A surface that sets hydrophobic side chains among lysines and an arginine poses two chemical problems at once. A binder has to shield the nonpolar atoms from water while leaving the neighboring charges solvated or paired. Such a site was the subject here, on the putative PIN-family toxin component of a bacterial toxin-antitoxin system.

Target sequence: MKIFADTNVLVSAFTARGLCADLLEIILADHQLMTGEFVLLELQRVLTTKLKVPKRKVSDVLQFLRNHHVEPIPDNPSEVKVRDEDDRWVLESALRAKADILVTGDKDLLTISKQVPQLRIVTPREFWELVQK

Starting minibinder, 92 residues: GAERNIRYFERNYDRIYRNYRKYDSRRILRLARRAFGDDFDEFLDFLQDPDYDEEEKVKIAGFGAANRADELGFSEEEFDLLIAAILNEVLQ

Computed backbone of the complex, before any changes:
């Protein structure tokens, strides 16, 4: 399956052992990891300014992710109305990448999943349950 | 370095998370705010993002604290206090 990872999932996966780190390993082993350039820009900012990760380590994380599918920033955000404007860019990126699944902790994106039947929007926990079956 | 602090936090996660409210972390909080300025308060605001559940917030707090403690040369005791300061601001 083609699995699009949101910023919060990537932050959790690279900062701590736990569910998101385990999901990333499963995606790399048995699926196709995707993300977007919009997500990578946000990830860079969070790791650098919020978490004070040394720049060389931030570069290594981004270089690793750039070895996988990174969808260019779309010309326009999704027409689907989401409360947070940034979420519309993530959603459009996942749709353009032809992802099967968007993994996110973002409740605004999870709430609108019915409006986007071609894309399954799930929490990290829900994705974990899907791949255990 | 920061890797040493991260490993220490991982080994001591349960003790720190269960006891953070018992620590008198006010001096370390003031020191962190002086050392990092607005960047520290922006980190606290980031940790309050509803996209992260409480367990994720604690783990990310430990990671962000590990990098900051390494920058300031904090001892393990000072690192425990820094994490407690962050958790007291973010979780309550």
């Amino acid at each position: 399956m083609k699995i699009f990872a949101d910023t919060n999932v990537l932050v959790s996966a690279f900062t701590a052992r736990g569910l998101c780190a385990d999901l990333l390993e499963i995606i790399l082993a048995d699926h196709q990891l995707m993300t977007g350039e919009f997500v990578l820009l946000e990830l860079q900012r969070v790791l650098t300014t919020k978490l004070k990760v040394p720049k060389r380590k931030v570069s290594d994380v981004l270089q690793f992710l750039r070895n996988h599918h990174v969808e260019p920033i779309p010309d326009n955000p999704s027409e689907v109305k989401v409360r947070d404007e940034d979420d519309r860019w993530v959603l459009e990126s996942a749709l353009r990448a032809k992802a099967d699944i968007l993994v996110t902790g973002d409740k605004d994106l999870l709430t609108i999943s019915k409006q986007v039947p071609q894309l399954r929007i799930v929490t990290p926990r829900e994705f974990w349950e899907l791949v255990q079956k | 370095g920061a890797e040493r602090n991260i490993r220490y936090f991982e080994r001591n996660y349960d003790r720190i998370y269960r006891n953070y409210r018992k620590y008198d972390s006010r001096r370390i909080l003031r020191l962190a705010r002086r050392a990092f300025g607005d960047d520290f308060d922006e980190f606290l605001d980031f940790l309050q993002d509803p996209d992260y559940d409480e367990e994720e917030k604690v783990k990310i707090a430990g990671f962000g604290a590990a990098n900051r403690a390494d920058e300031l040369g904090f001892s393990e005791e000072e690192f425990d206090l820094l994490i407690a300061a962050i958790l007291n601001e973010v979780l309550q």

All structures and binding changes described here are computational predictions, not observations.

In the starting model, binder F43 and F46 on helix 3, with I60 and F63 on helix 4, covered target T15, V46, K50, L51 and V53. Binder E3, D39 and E42 formed salt bridges with target K57, K52 and K50, respectively, and a binder loop carrying D51 and Y52 lay against target N8. This design was the first lead, and in each round a script applied mutations to the current lead.

## Round 1

D51S/I60A was evaluated, and the verdict was a large predicted loss. Binder D51 had rested against target N8, G105 and D106, and I60 against target L51. The variant could not be placed reliably on the target. Serine should relieve repulsion from target D106, whereas alanine gives up nonpolar surface, but the two effects could not be separated.

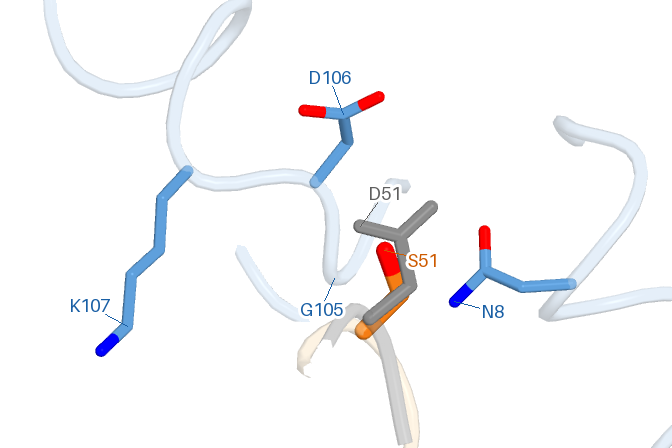
D51S near target N8, G105 and D106, with the old side chain in gray, the new one in orange and target residues in blue. Dashes in these pictures mark polar contacts in a single prediction; only those that persist from model to model count as bonds in the text.

## Round 2

E3S/E10A/E42K/P50K seemed, by prediction, to bind far less strongly than the current lead. Binder E3 and E42 had paired with target K57 and K50, while E10 and P50 only grazed target R17 and K107. No dependable binding mode emerged. Removing three acids and adding two lysines plausibly made the binder a poor match for this basic surface.

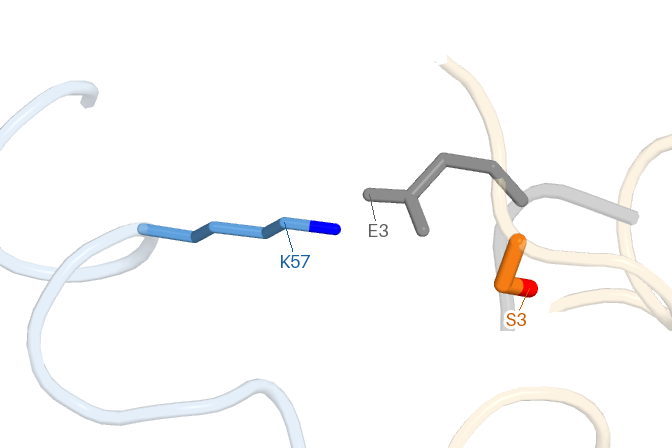
E3S beside target K57, with the variant superimposed on the earlier pose.

## Round 3

For I60W/F63Q, the computed call was far worse. Both helix 4 residues had touched target L51, and F63 also reached target T15 and V53. The variant's position was uncertain. Tryptophan may have crowded the patch, and glutamine would offer a polar amide to largely nonpolar neighbors.

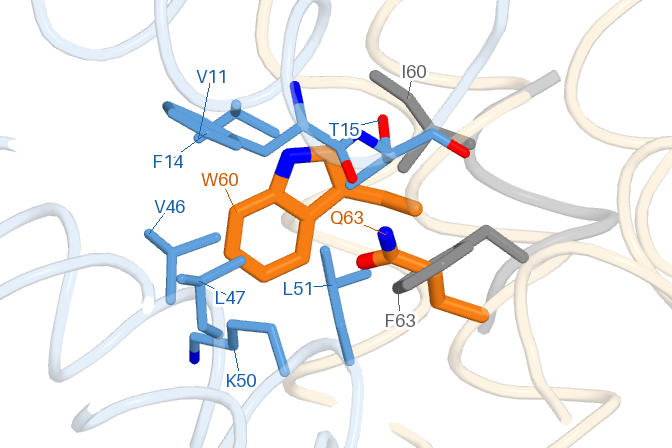
I60W/F63Q overlaid on the earlier pose, near target V11, T15 and L51.

## Round 4

With E3S/F63Y, predicted binding went down sharply. Binder S3 lost the salt bridge to target K57. Y63 hydrogen-bonded to that lysine and kept target T15 and V53, but left L51. In the binder loop, D51 also lost its packing with target N8, and Y52 with target V11. The new hydrogen bond apparently could not repay these losses.

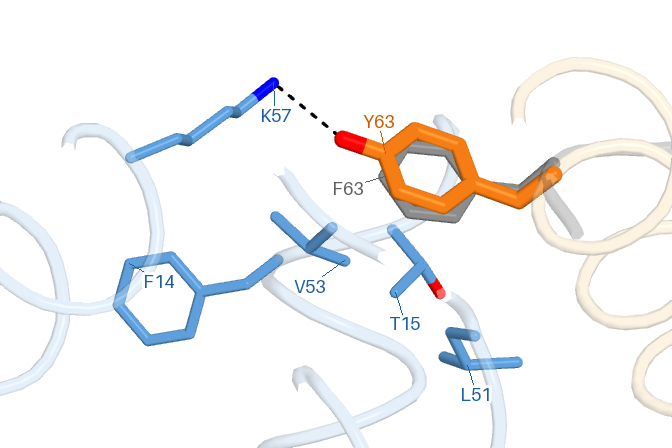
F63Y among target T15, L51, V53 and K57.

## Round 5

E10D/E42I was predicted to destabilize the complex. On helix 1, binder D10 turned a marginal contact with target R17 into a salt bridge, while I42 replaced the salt bridge to target K50 with simple packing. One ion pair had been traded for another, so the contacts do not clearly explain the decline.

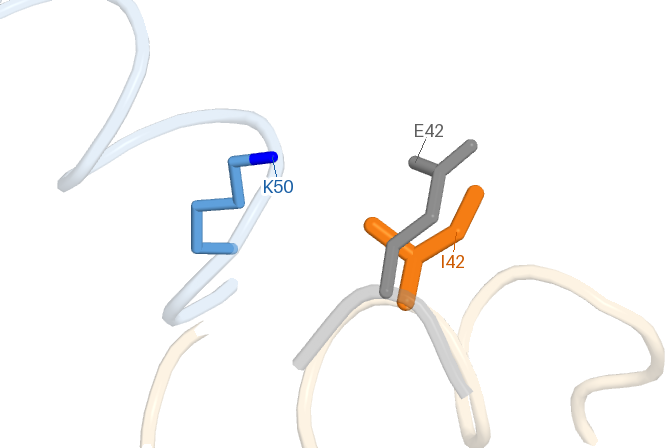
E42I beside target K50.

## Round 6

In the model, E42T/F63Y engaged the target far less strongly than the current lead did. No trustworthy complex was obtained. Threonine lacks the charge that had paired binder E42 with target K50, and tyrosine adds a hydroxyl near target L51 and V53. Either could have contributed.

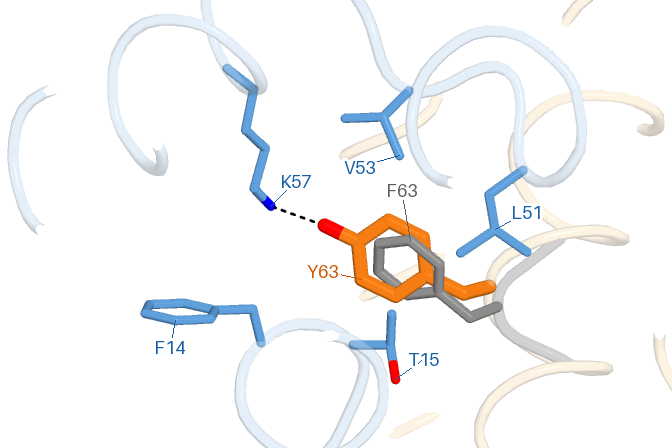
F63Y with target T15, L51, V53 and K57.

## Round 7

The predicted verdict on K59P/F63Y was a loss. Binder P59 still touched target A16 but lacked the lysine's hydrogen bond to the backbone of target R17. Y63 bonded to target K57 while leaving L51 and V53. Elsewhere, binder I60 gained target V11, and D51 lost target G105. Proline may have strained helix 4, and reduced nonpolar coverage may also have mattered.

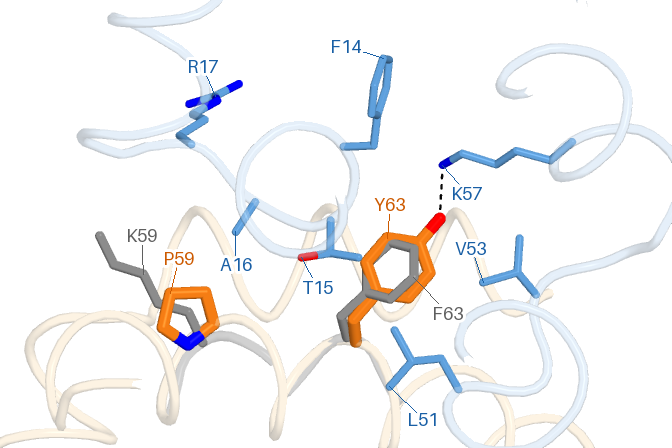
K59P/F63Y near target T15, A16, R17 and K57.

## Round 8

E10G/E42D appeared in the calculation to bind much more weakly than the current lead. It found no convincing orientation. Glycine could loosen helix 1 near target R17, and aspartate has less reach than glutamate toward target K50, but neither mutation was tested alone.

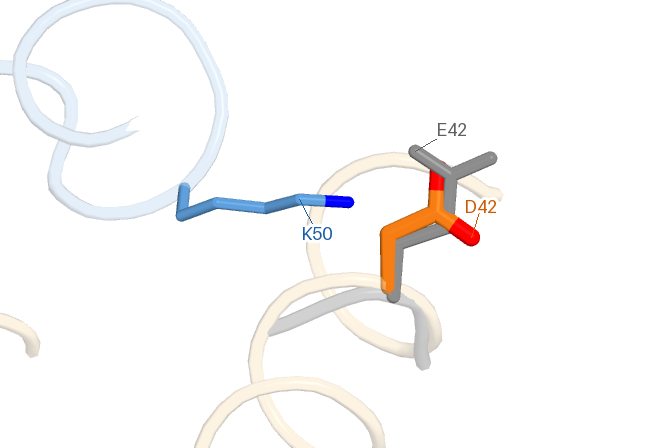
E42D facing target K50, with the variant placed on the earlier pose.

## Round 9

For I28A/E42D/D51I/G64V, the computed call was worse. Binder position 28 lay outside the interface, and D42 lost the salt bridge to target K50. I51 kept target N8 and G105 without the repulsion from D106. V64 and F46 now met target L51, while F63 lost its packing there and N67 its backbone hydrogen bond. The added valine may have rearranged the packing more than it improved it.

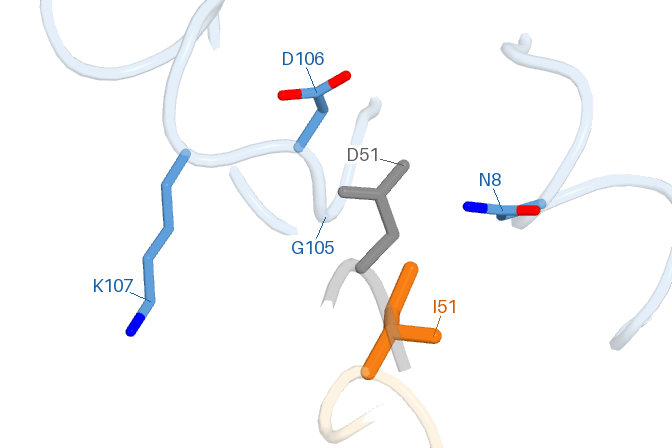
D51I near target N8, G105 and D106.

## Round 10

With E10S/D51N/I60W/R68A, predicted binding fell steeply. The bound arrangement was unresolved. Binder R68 had hydrogen-bonded to the backbone of target K50 and lain along K52, roles that a methyl group cannot fill. Tryptophan at binder position 60 again accompanied a loss, consistent with crowding near target L51.

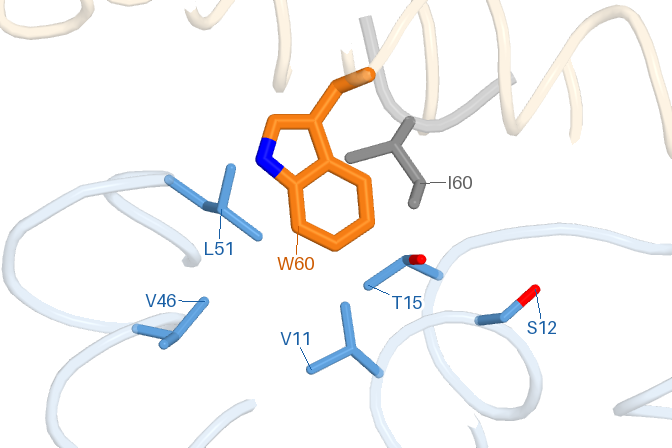
I60W among target V11, S12, T15 and L51.

## Round 11

D51I/K59R/I60L/N67L greatly destabilized the modelled complex. No reliable contacts could be assigned. Leucine cannot reproduce the hydrogen bond from binder N67 to the backbone of target L51, and even the conservative changes at binder positions 59 and 60 alter shape. The responsible mutation remained unidentified.

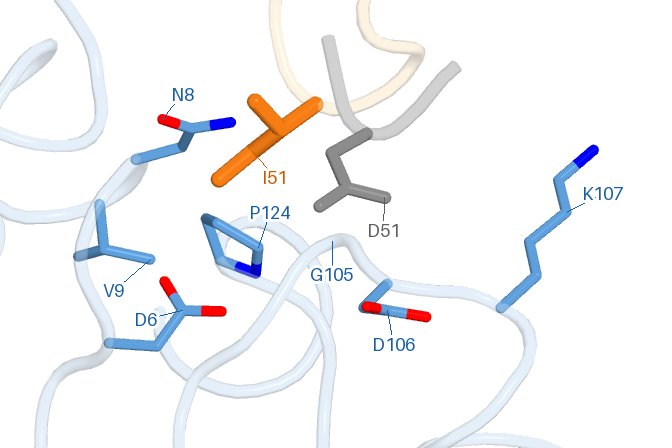
D51I with target D6, N8, G105 and D106.

## Round 12

F46D/F63K was predicted to engage the target far less strongly than the current lead did. Binder F46 had covered target V46 and K50, and F63 had covered target T15, L51 and V53. The variant had no well-defined placement. Both rings became charged groups, which are probably too costly to strip of water against this patch.

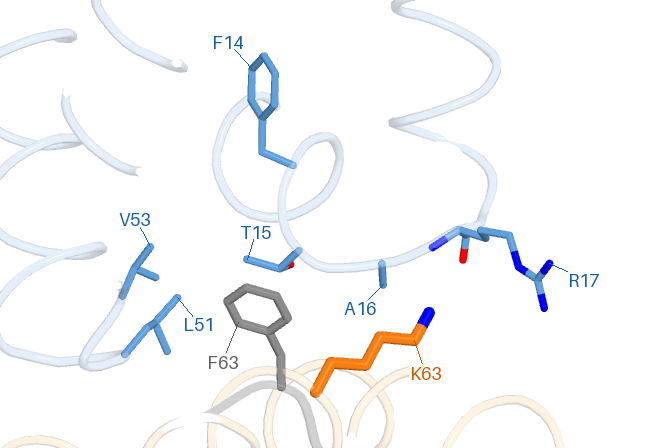
F63K superimposed on the earlier pose, near target T15, L51 and V53.

## Round 13

Evaluation of D51E/Y52K returned a large predicted loss. The docking was uncertain. Glutamate retained the negative charge near target D106, while lysine removed the binder ring that had rested on target N8 and V11. The loop may need that flat surface.

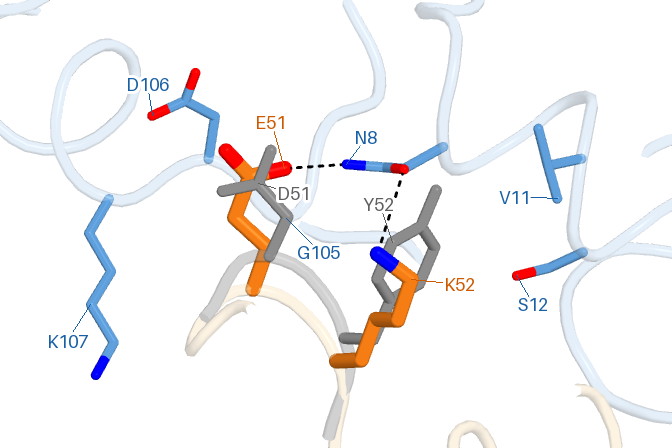
D51E/Y52K near target N8, V11 and D106.

## Round 14

Y13F/E42D/Y52F/I60M seemed, by prediction, to bind more strongly than the current lead. Where binder I60 had touched only target L51, M60 reached V11, S12 and L51. Binder F52 kept target N8 but released V11, D42 only brushed target K50, and F13 made no lasting contact. Binder I6 gained target P54 and F46 gained target L51, although F63 and N67 lost their interactions with L51, and binder D51 approached the like charge of target D6.

Long, flexible methionine plausibly fitted this surface better than branched isoleucine, though its contribution was not isolated. The salt bridge to target K50 was evidently dispensable in this combination. All four mutations were carried forward in the new lead.

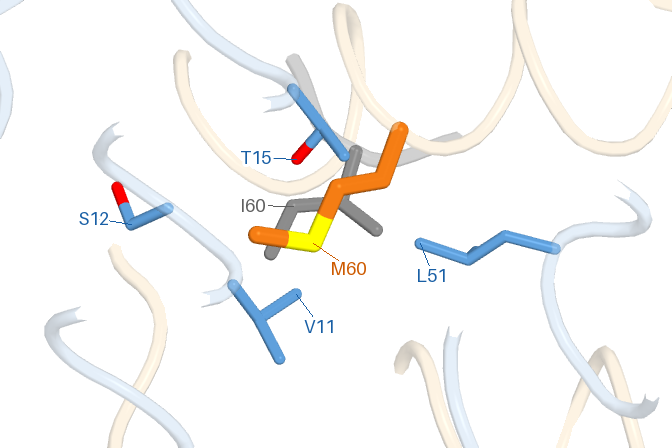
I60M among target V11, S12, T15 and L51.

## Round 15

For F43M/K59D, the computed call was far better. Binder D59 preserved the packing on target A16 and the hydrogen bond to the R17 backbone, and added a salt bridge with R17. M43 lay against target K50, whereas F43 had touched L51. Binder F13 also gained target R17, and F63 gained target P54.

Replacing a positive charge beside an arginine with a negative one is an attractive explanation, but M43 may share the credit. The variant, with both mutations, became the current lead.

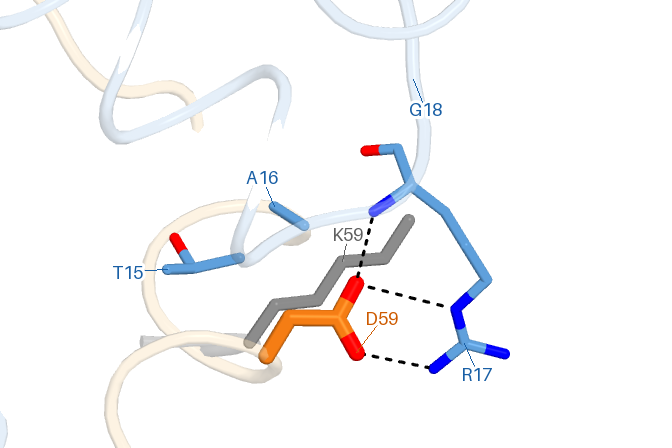
K59D beside target T15, A16 and R17.

## Round 16

With F13W/F46W/D49T/F63D, predicted binding dropped far below that of the current lead. In the lead, binder F46 covered target V11, V46, K50 and L51, and F63 covered target T15, V53, P54 and K57. F13 touched target R17, and loop residue D49 hydrogen-bonded to target N8. The variant could not be positioned with confidence. Larger rings may not have fitted, and aspartate would be a poor substitute for the broad face of F63.

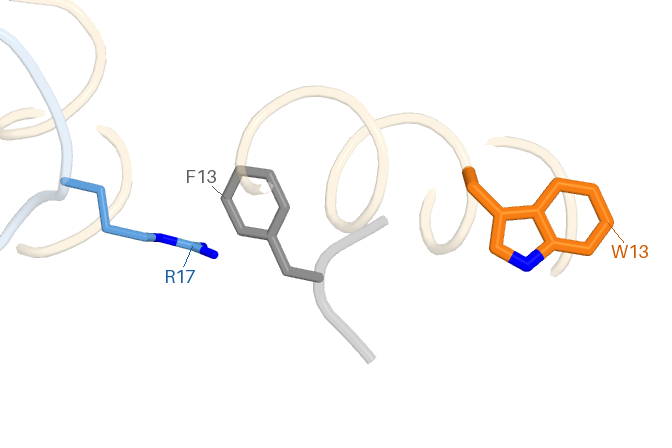
F13W beside target R17, with the variant overlaid on the earlier pose.

## Round 17

E3V/D39I/D42E/D59E was predicted to destabilize the complex severely. No credible binding mode remained. Binder E3 had touched target P54, D42 had skimmed target K50, and D39 and D59 had paired with target K52 and R17. Isoleucine removes the first ion pair, and a longer acid might misalign the second. Restoring E42 did not rescue the combination.

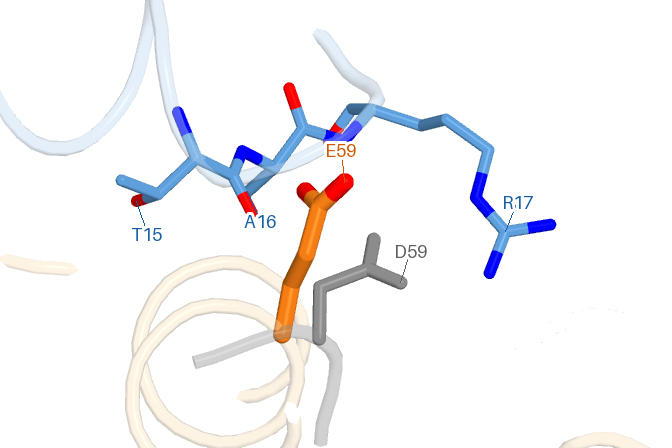
D59E placed on the earlier pose, near target T15, A16 and R17.

## Round 18

In the model, F46N/F52Y engaged the target much less strongly than the current lead did. Binder N46 retained only target K50, giving up V11, V46 and L51. Y52 regained target V11 and added a hydrogen bond to target N8. Because the loop residue gained contacts, the missing ring at binder position 46 is the likelier cause.

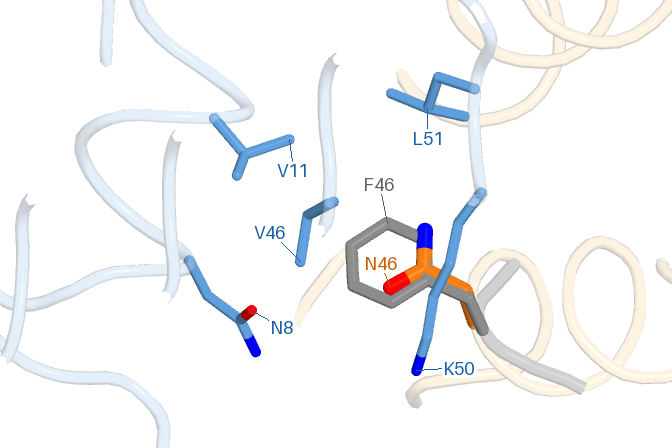
F46N near target V11, V46, K50 and L51.

## Round 19

The verdict on E3M/F46V/D49E/E56N was a large predicted loss. The variant's placement was unreliable. Valine offers less nonpolar surface than binder F46 did. The other mutations could have disturbed the hydrogen bonds from binder D49 to target N8 and from E56 to target S12, or the contact of E3 with target P54.

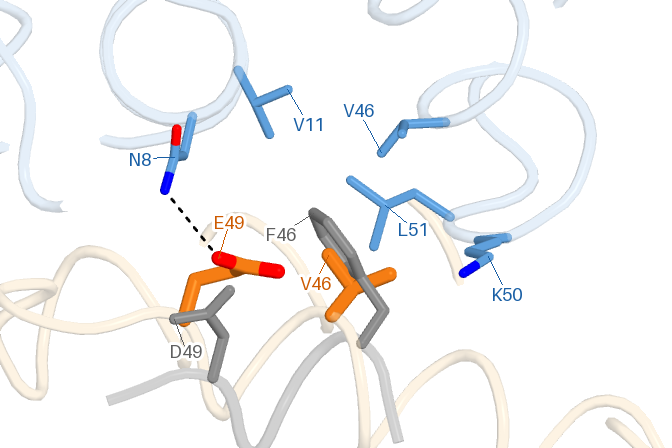
F46V/D49E with target N8, V11, V46 and L51.

## What the target favors

The best design was the lead from round 15, Y13F/E42D/F43M/Y52F/K59D/I60M. It was predicted to bind far better than the starting design, and its interface was modelled with confidence.

Final sequence: GAERNIRYFERNFDRIYRNYRKYDSRRILRLARRAFGDDFDDMLDFLQDPDFDEEEKVDMAGFGAANRADELGFSEEEFDLLIAAILNEVLQ

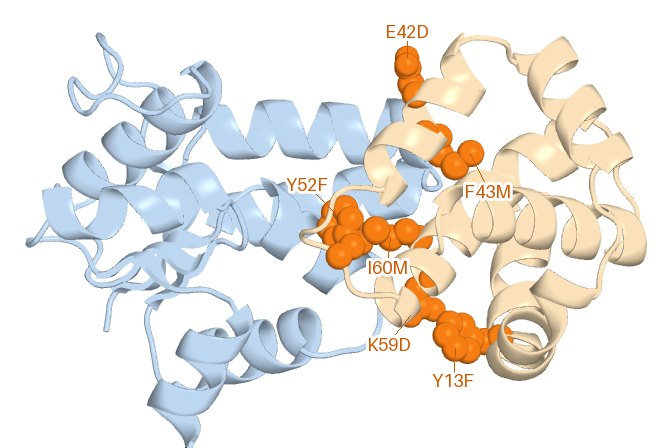
The final complex, with the target in pale blue, the binder in pale orange and side chains that differ from the start as orange spheres.

The predictions favor a nonpolar center built from binder F46 and F63, with flexible methionines at position 60, against target V11, S12 and L51, and at position 43, against target K50. Around it they favor acids that meet basic residues: binder D59 with target R17, and D39 with target K52. Binder D49, E56 and R68 supply hydrogen bonds to target N8, S12 and the K50 backbone, respectively, while rings at binder positions 13 and 52 rest on target R17 and N8.

The predictions argue against replacing either central phenylalanine, even with another aromatic residue. Alanine, leucine or tryptophan at binder position 60, glycine or proline in the contacting helices, and wholesale removal of acids also accompanied losses. Since every round changed several residues, these preferences are inferences from combinations. Together they favor closely fitted nonpolar side chains at the center and complementary charges at the rim.